Client: The target is a predicted transcriptional regulator from Streptomyces, and the site lies along a helix and the neighboring strands.

Target sequence: MNARRSRSPGGLEREVIACLAAAGDPRTASEVQAELGDGLAYNTVLTALSRLYVKGVLQRSPRGRAFAYRLAGGGAVDAEAAVTAHRMRMLLEAGKDRTSVLARFVGSLDEETEILLRALLDESERQDKP

Starting minibinder: SMSDAEKAKEFLALIEPLFSLWDKYGDKMSPEAREALEQLQAVTIEKIFKLLEKVKESGEDDDPEFAAMLAELFAEQ

This is the structural model for those sequences.
Amino acid sequence: MNARRSRSPGGLEREVIACLAAAGDPRTASEVQAELGDGLAYNTVLTALSRLYVKGVLQRSPRGRAFAYRLAGGGAVDAEAAVTAHRMRMLLEAGKDRTSVLARFVGSLDEETEILLRALLDESERQDKP
Amino acid sequence: SMSDAEKAKEFLALIEPLFSLWDKYGDKMSPEAREALEQLQAVTIEKIFKLLEKVKESGEDDDPEFAAMLAELFAEQ
């Protein structure tokens, strides 16, 4: 049984992602607050939405004079991957020697992951240009 | 001129008053004022998080007051 409230780090963020994935359309902070319930404070929900937006997990658009939020990618499964990818990008951009960091990262991969990475890079190149 | 950590502190100092205004006076504001306040809160929080990520990745964040304000902002209850 894992009826968790938003006490663990990232627990609320996961609930927000699930809420937006189920909604299928953009939702405001007030709408997310109402959907999640649990007596969540408005500022708590807005802060979680804003953090996810900065991480690139969510997109937002104007709705009246407020914002409505939606998942940027596919579904909830991709959201944790998006968070991880965002952190990786920030680490690379903060570093002074991006090439050295990437080389060490790639050199540390096991064979299965290296094969996957190569396949993903080949697929990405075909999409960018034949 | 201002470092990213100093900018983040400046925005952090703004967000608590903004939430306090919402909690205390939000139902007394015009609909237009409430929506404008909500937008300002969202933009302010966005700037805080963008600056915090830059500060954390750079390793500049040793100020205890700043760490305490971050902990309060990140509280999930």

Consultant: The binder's second helix covers most of that site, from target Tyr42 to Val54 and across to Phe67, with its first and third helices alongside. All structures and binding changes here are computed predictions, not laboratory measurements.

Client: What about proline in place of Glu76? In the binder's third helix, the glutamate hydrogen-bonds to the backbone of target Gly10.

Consultant: Predicted affinity is about unchanged, so the start remains the incumbent, our best so far. Proline grazes target Thr44, and binder Phe74 gains contact with target Thr47. The hydrogen bond seems dispensable.

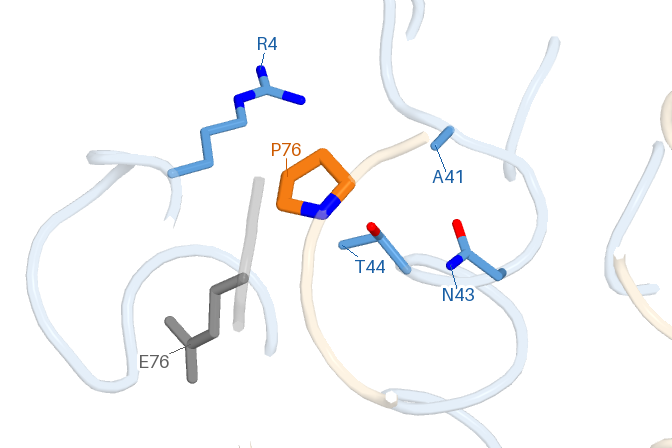
Proline (orange) in place of Glu76 (gray), with the old binder overlaid on the new pose and target residues including Asn43 and Thr44 in blue. In every panel, a dashed line is a polar contact in that particular model; the description keeps to bonds found in a majority of the models.

Client: And lysine in place of Glu38, which lies in the second helix against target Tyr42 and Ala66?

Consultant: That design scores far below the incumbent. It has no reliable placement, so I can only suspect that this spot disfavors the reversed charge or longer chain.

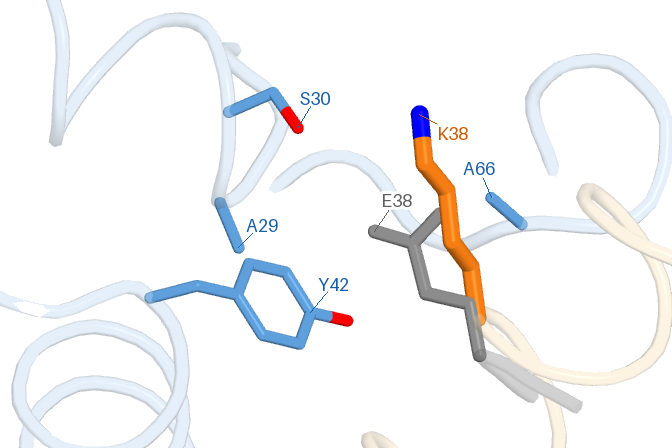
Lysine in place of Glu38, overlaid on the earlier pose near target Tyr42 and Ala66.

Client: In the first helix, Phe19 touches target Tyr42, Asn43 and Leu46. How does tyrosine fare in its place?

Consultant: Predicted affinity decreases, and the binder's position becomes uncertain. Tyrosine adds only a hydroxyl, which may be costly to bury without a hydrogen-bonding partner.

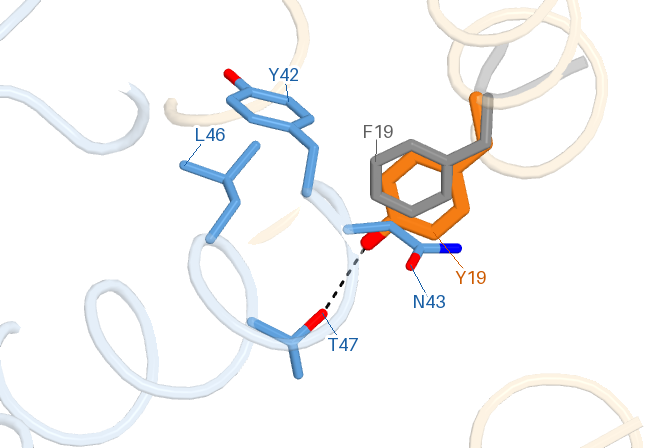
Tyrosine in place of Phe19, with target Tyr42, Asn43 and Leu46.

Client: What of glutamate in place of Phe19, facing those same residues?

Consultant: A large predicted loss, with no dependable pose. Taken with tyrosine, it suggests that this position prefers a nonpolar ring and tolerates a charge even less than a hydroxyl.

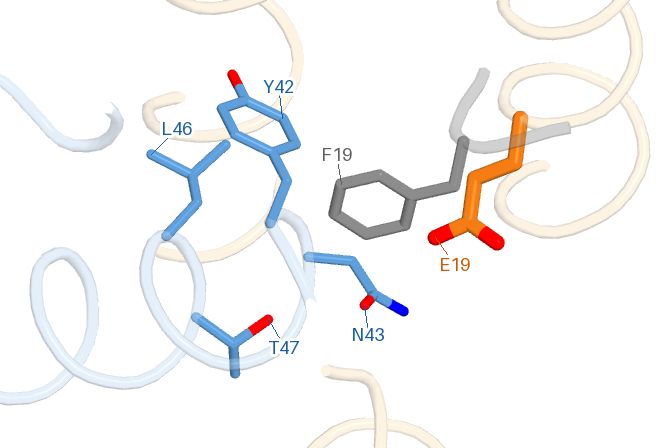
Glutamate in place of Phe19, overlaid on the earlier pose near target Tyr42, Asn43 and Leu46.

Client: Consider leucine in place of Glu53, a second-helix residue that only brushes target Val54.

Consultant: The swap is expected to reduce affinity sharply. No trustworthy arrangement emerges, and the glutamate's faint contact does not explain so large an effect.

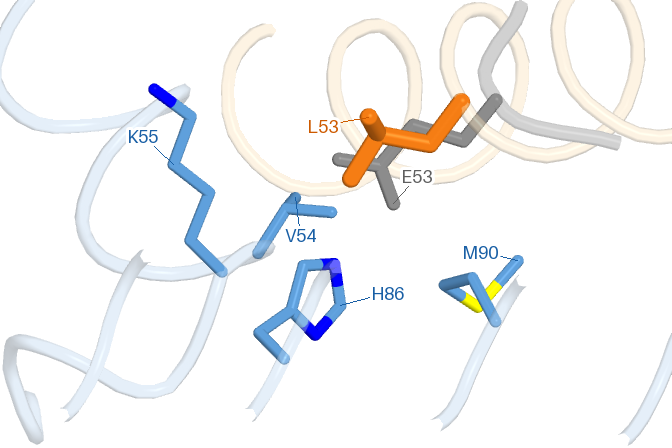
Leucine in place of Glu53, overlaid on the earlier pose near target Val54 and His86.

Client: What happens with tyrosine in place of Ala42, where the second helix rests on target Phe67?

Consultant: It is far inferior by the score. The new contacts are uncertain, but a bulky ring probably cannot fit where a methyl group sits close against the target.

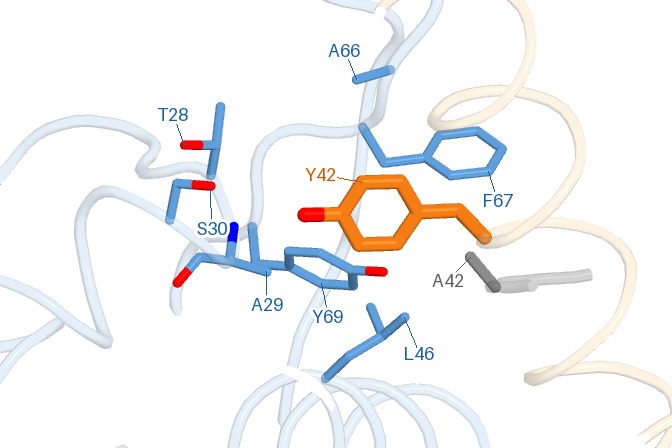
Tyrosine in place of Ala42, overlaid on the earlier pose near target Leu46, Phe67 and Tyr69.

Client: And glutamate in place of Phe74, which leans on target Arg51 from the third helix?

Consultant: It scores about level, and the incumbent stays. Glutamate keeps the contact and forms a salt bridge with that arginine. The charge pair may simply make up for the lost ring.

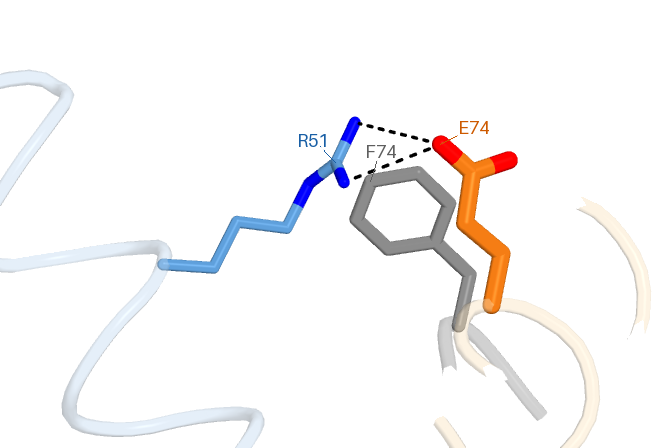
Glutamate in place of Phe74, beside target Arg51.

Client: Back beside target Tyr42 and Ala66, how about tryptophan in place of Glu38?

Consultant: Predicted affinity decreases steeply, and the binder cannot be placed with confidence. Since lysine also loses, glutamate's size, charge or both probably suit this spot.

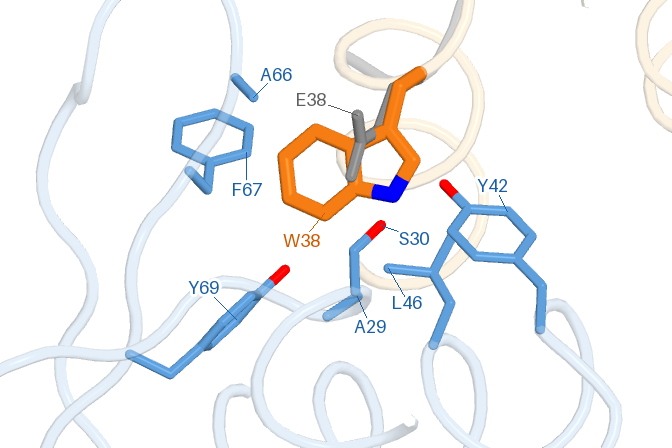
Tryptophan in place of Glu38, overlaid on the earlier pose near target Tyr42, Ala66 and Phe67.

Client: Second-helix Glu46 touches target Tyr53 and Val54 and forms a salt bridge with Arg60. What does valine do in its place?

Consultant: It brings a large predicted loss. The pose is unresolved, but valine is short and uncharged, so losing the salt bridge is a plausible cause.

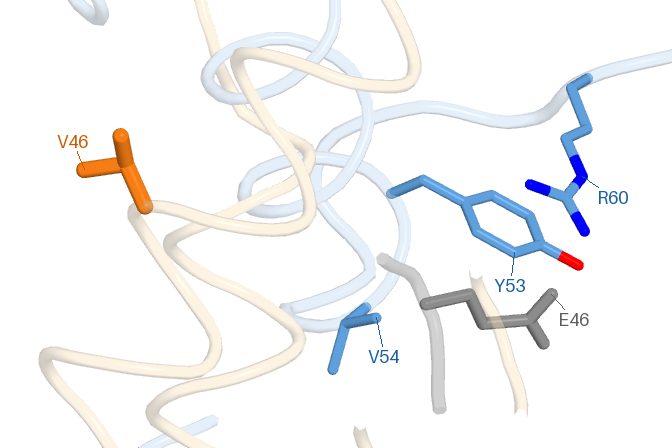
Valine in place of Glu46, overlaid on the earlier pose near target Tyr53, Val54 and Arg60.

Client: How about glutamate in place of Val43, another second-helix contact with target Phe67?

Consultant: That is expected to enhance affinity, and the design becomes the incumbent. Glutamate still lies against the ring. It favors helices more than valine does and may complement nearby target Arg60, although no salt bridge between them appears.

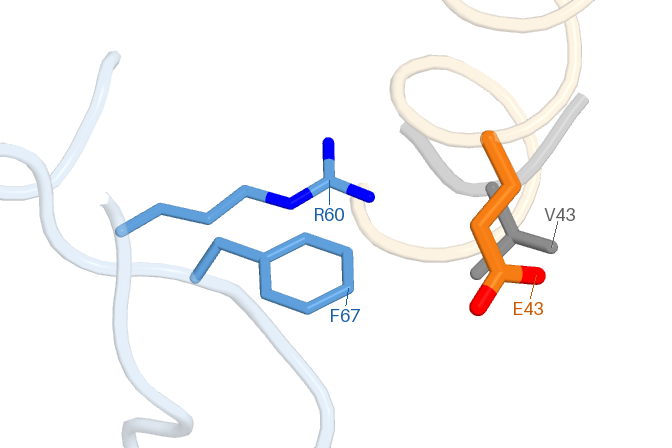
Glutamate in place of Val43, with target Arg60 and Phe67.

Client: In this incumbent, binder Glu53 hydrogen-bonds to target His86. What about valine in its place?

Consultant: The design scores far lower and lacks a reliable pose. Valine's side chain cannot make that bond. With leucine also losing, a polar or acidic residue seems preferred, though the bond is absent from the starting model.

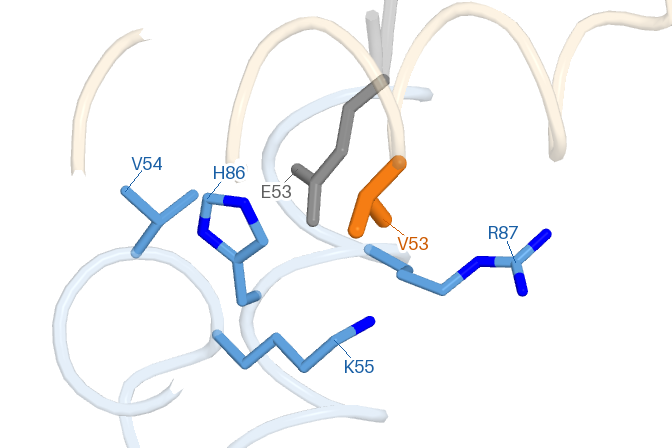
Valine in place of Glu53, overlaid on the earlier pose near target Val54 and His86.

Client: And glycine in place of Ala42, against target Phe67?

Consultant: Predicted affinity decreases greatly, leaving the geometry in doubt. Glycine removes the methyl group and tends to loosen helices. Given the tyrosine result, alanine probably offers the contact this position needs without crowding it.

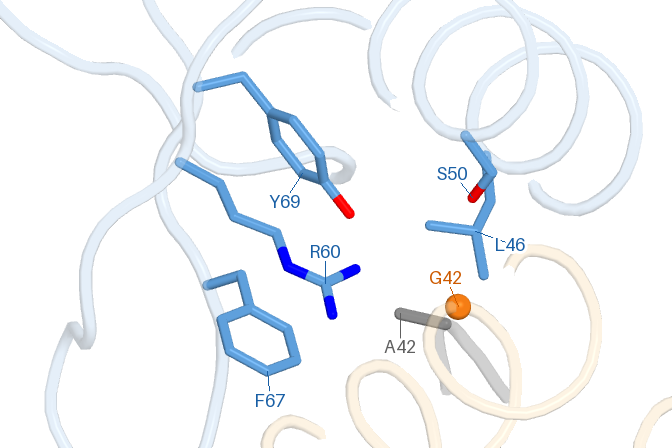
Glycine in place of Ala42, overlaid on the earlier pose near target Leu46 and Phe67.

Client: What of phenylalanine in place of Leu73, a third-helix residue with no consistent target contact?

Consultant: A predicted gain, carried forward with Glu43 in the new incumbent. The ring just reaches target Thr47, while binder Gln77 now rests on that threonine and hydrogen-bonds to it. The benefit may be indirect, with the larger side chain settling the binder's tail.

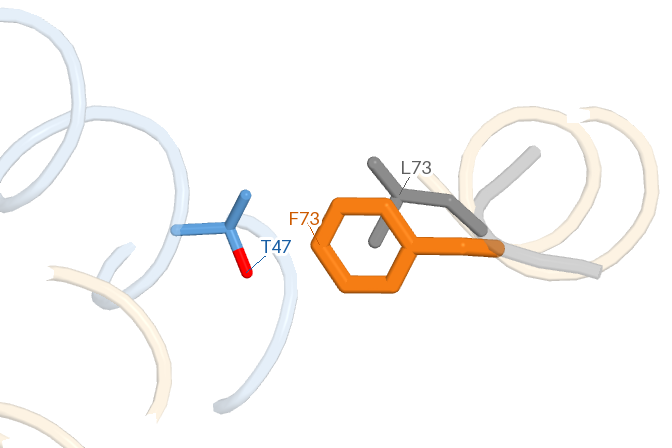
Phenylalanine in place of Leu73, near target Thr47.

Client: Second-helix Phe49 lies across target Thr47, Arg51 and Val54. How does lysine fare in its place?

Consultant: By the score it is far inferior, and no convincing pose results. Lysine likely gives up broad nonpolar contact while bringing a positive charge near the arginine.

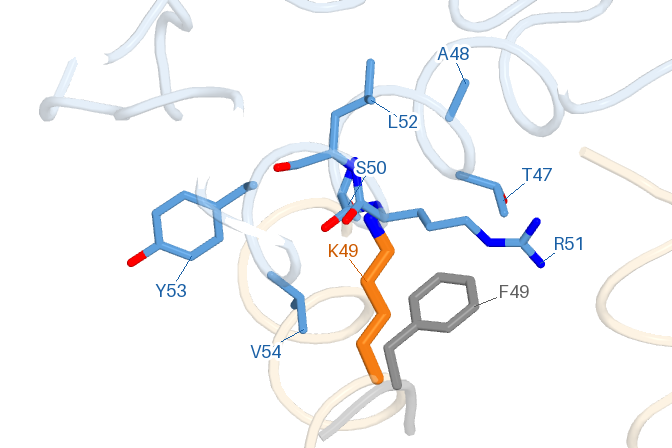
Lysine in place of Phe49, overlaid on the earlier pose near target Thr47, Arg51 and Val54.

Client: And tyrosine in place of Phe74, which by now only skims target Arg51?

Consultant: Predicted affinity increases, making this the incumbent. Tyrosine touches the arginine just as lightly, so the contacts do not explain the gain. Together with the neutral glutamate swap, it suggests the position tolerates polar groups.

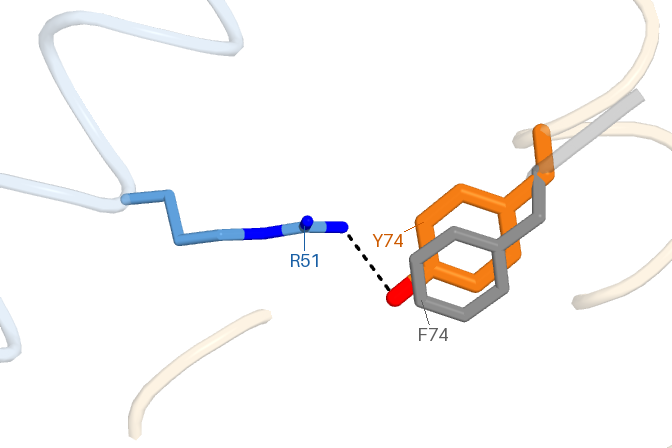
Tyrosine in place of Phe74, beside target Arg51.

Client: What about methionine in place of Glu43, which sits against target Phe67?

Consultant: It scores far below the incumbent. Methionine keeps that contact, so touching the ring is apparently not enough. Methionine also suits helices, so glutamate's advantage over both it and valine more likely comes from charge or polarity.

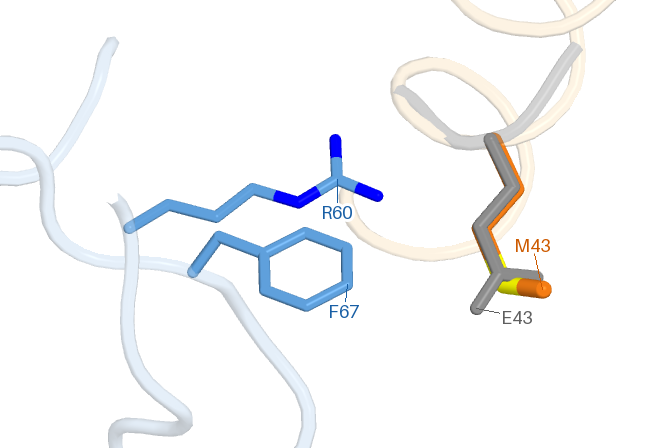
Methionine in place of Glu43, with target Arg60 and Phe67.

Client: And isoleucine in place of Trp22, which meets target Tyr42 from the first helix?

Consultant: That swap is expected to reduce affinity greatly. The placement is uncertain, but a smaller, branched side chain probably cannot reproduce tryptophan's broad contact with the tyrosine ring.

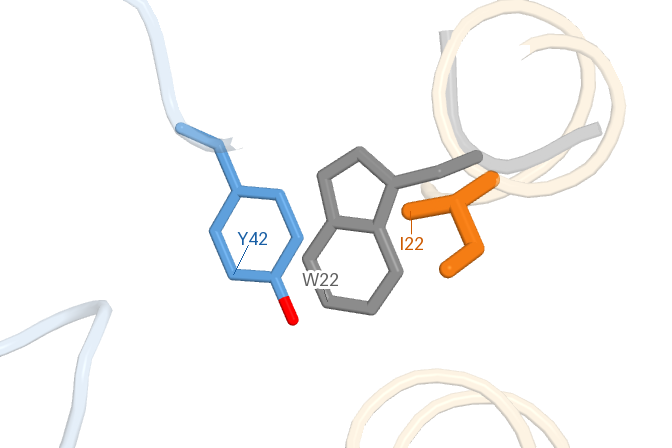
Isoleucine in place of Trp22, overlaid on the earlier pose near target Tyr42.

Client: Which design is best overall?

Consultant: The one with glutamate in place of Val43, phenylalanine in place of Leu73 and tyrosine in place of Phe74. It scores far above the start, and its interface is confidently predicted.

Its sequence: SMSDAEKAKEFLALIEPLFSLWDKYGDKMSPEAREALEQLQAETIEKIFKLLEKVKESGEDDDPEFAAMLAEFYAEQ

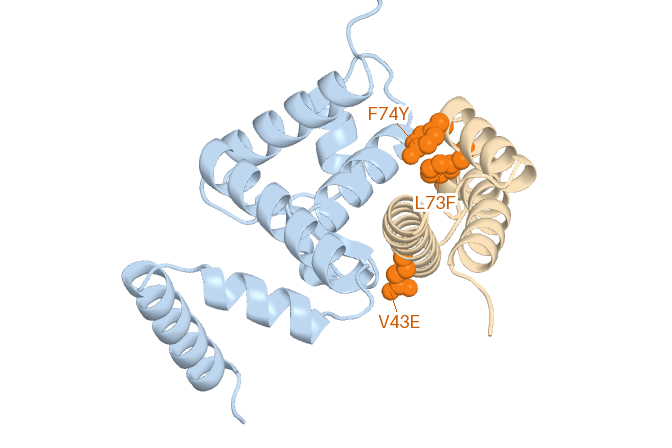
The final complex, with the target pale blue, the binder pale orange and side chains that differ from the start as orange spheres.

Client: So what does this target want from a binder?

Consultant: The predictions favor a second helix that combines close packing with well-placed acids. On the binder, that means aromatic Phe49 across target Thr47, Arg51 and Val54, and small Ala42 against target Phe67. They also favor binder Glu38 by target Tyr42 and Ala66, Glu43 on target Phe67, Glu46 paired with target Arg60, and Glu53 reaching target His86.

From the binder's first helix, they favor Phe19 and Trp22 around target Asn43 and Tyr42. The third helix appears more forgiving: Phe73 and Tyr74 each bring a predicted gain, and proline at position 76 makes little difference.

The swaps to avoid, by these predictions, are those that trade the second-helix glutamates discussed here for hydrophobic residues, reverse the charge of binder Glu38, or make Ala42 much larger or strip its methyl group. The same goes for adding a hydroxyl to Phe19, putting an acid there or a base in place of Phe49, and giving up the ring of Trp22.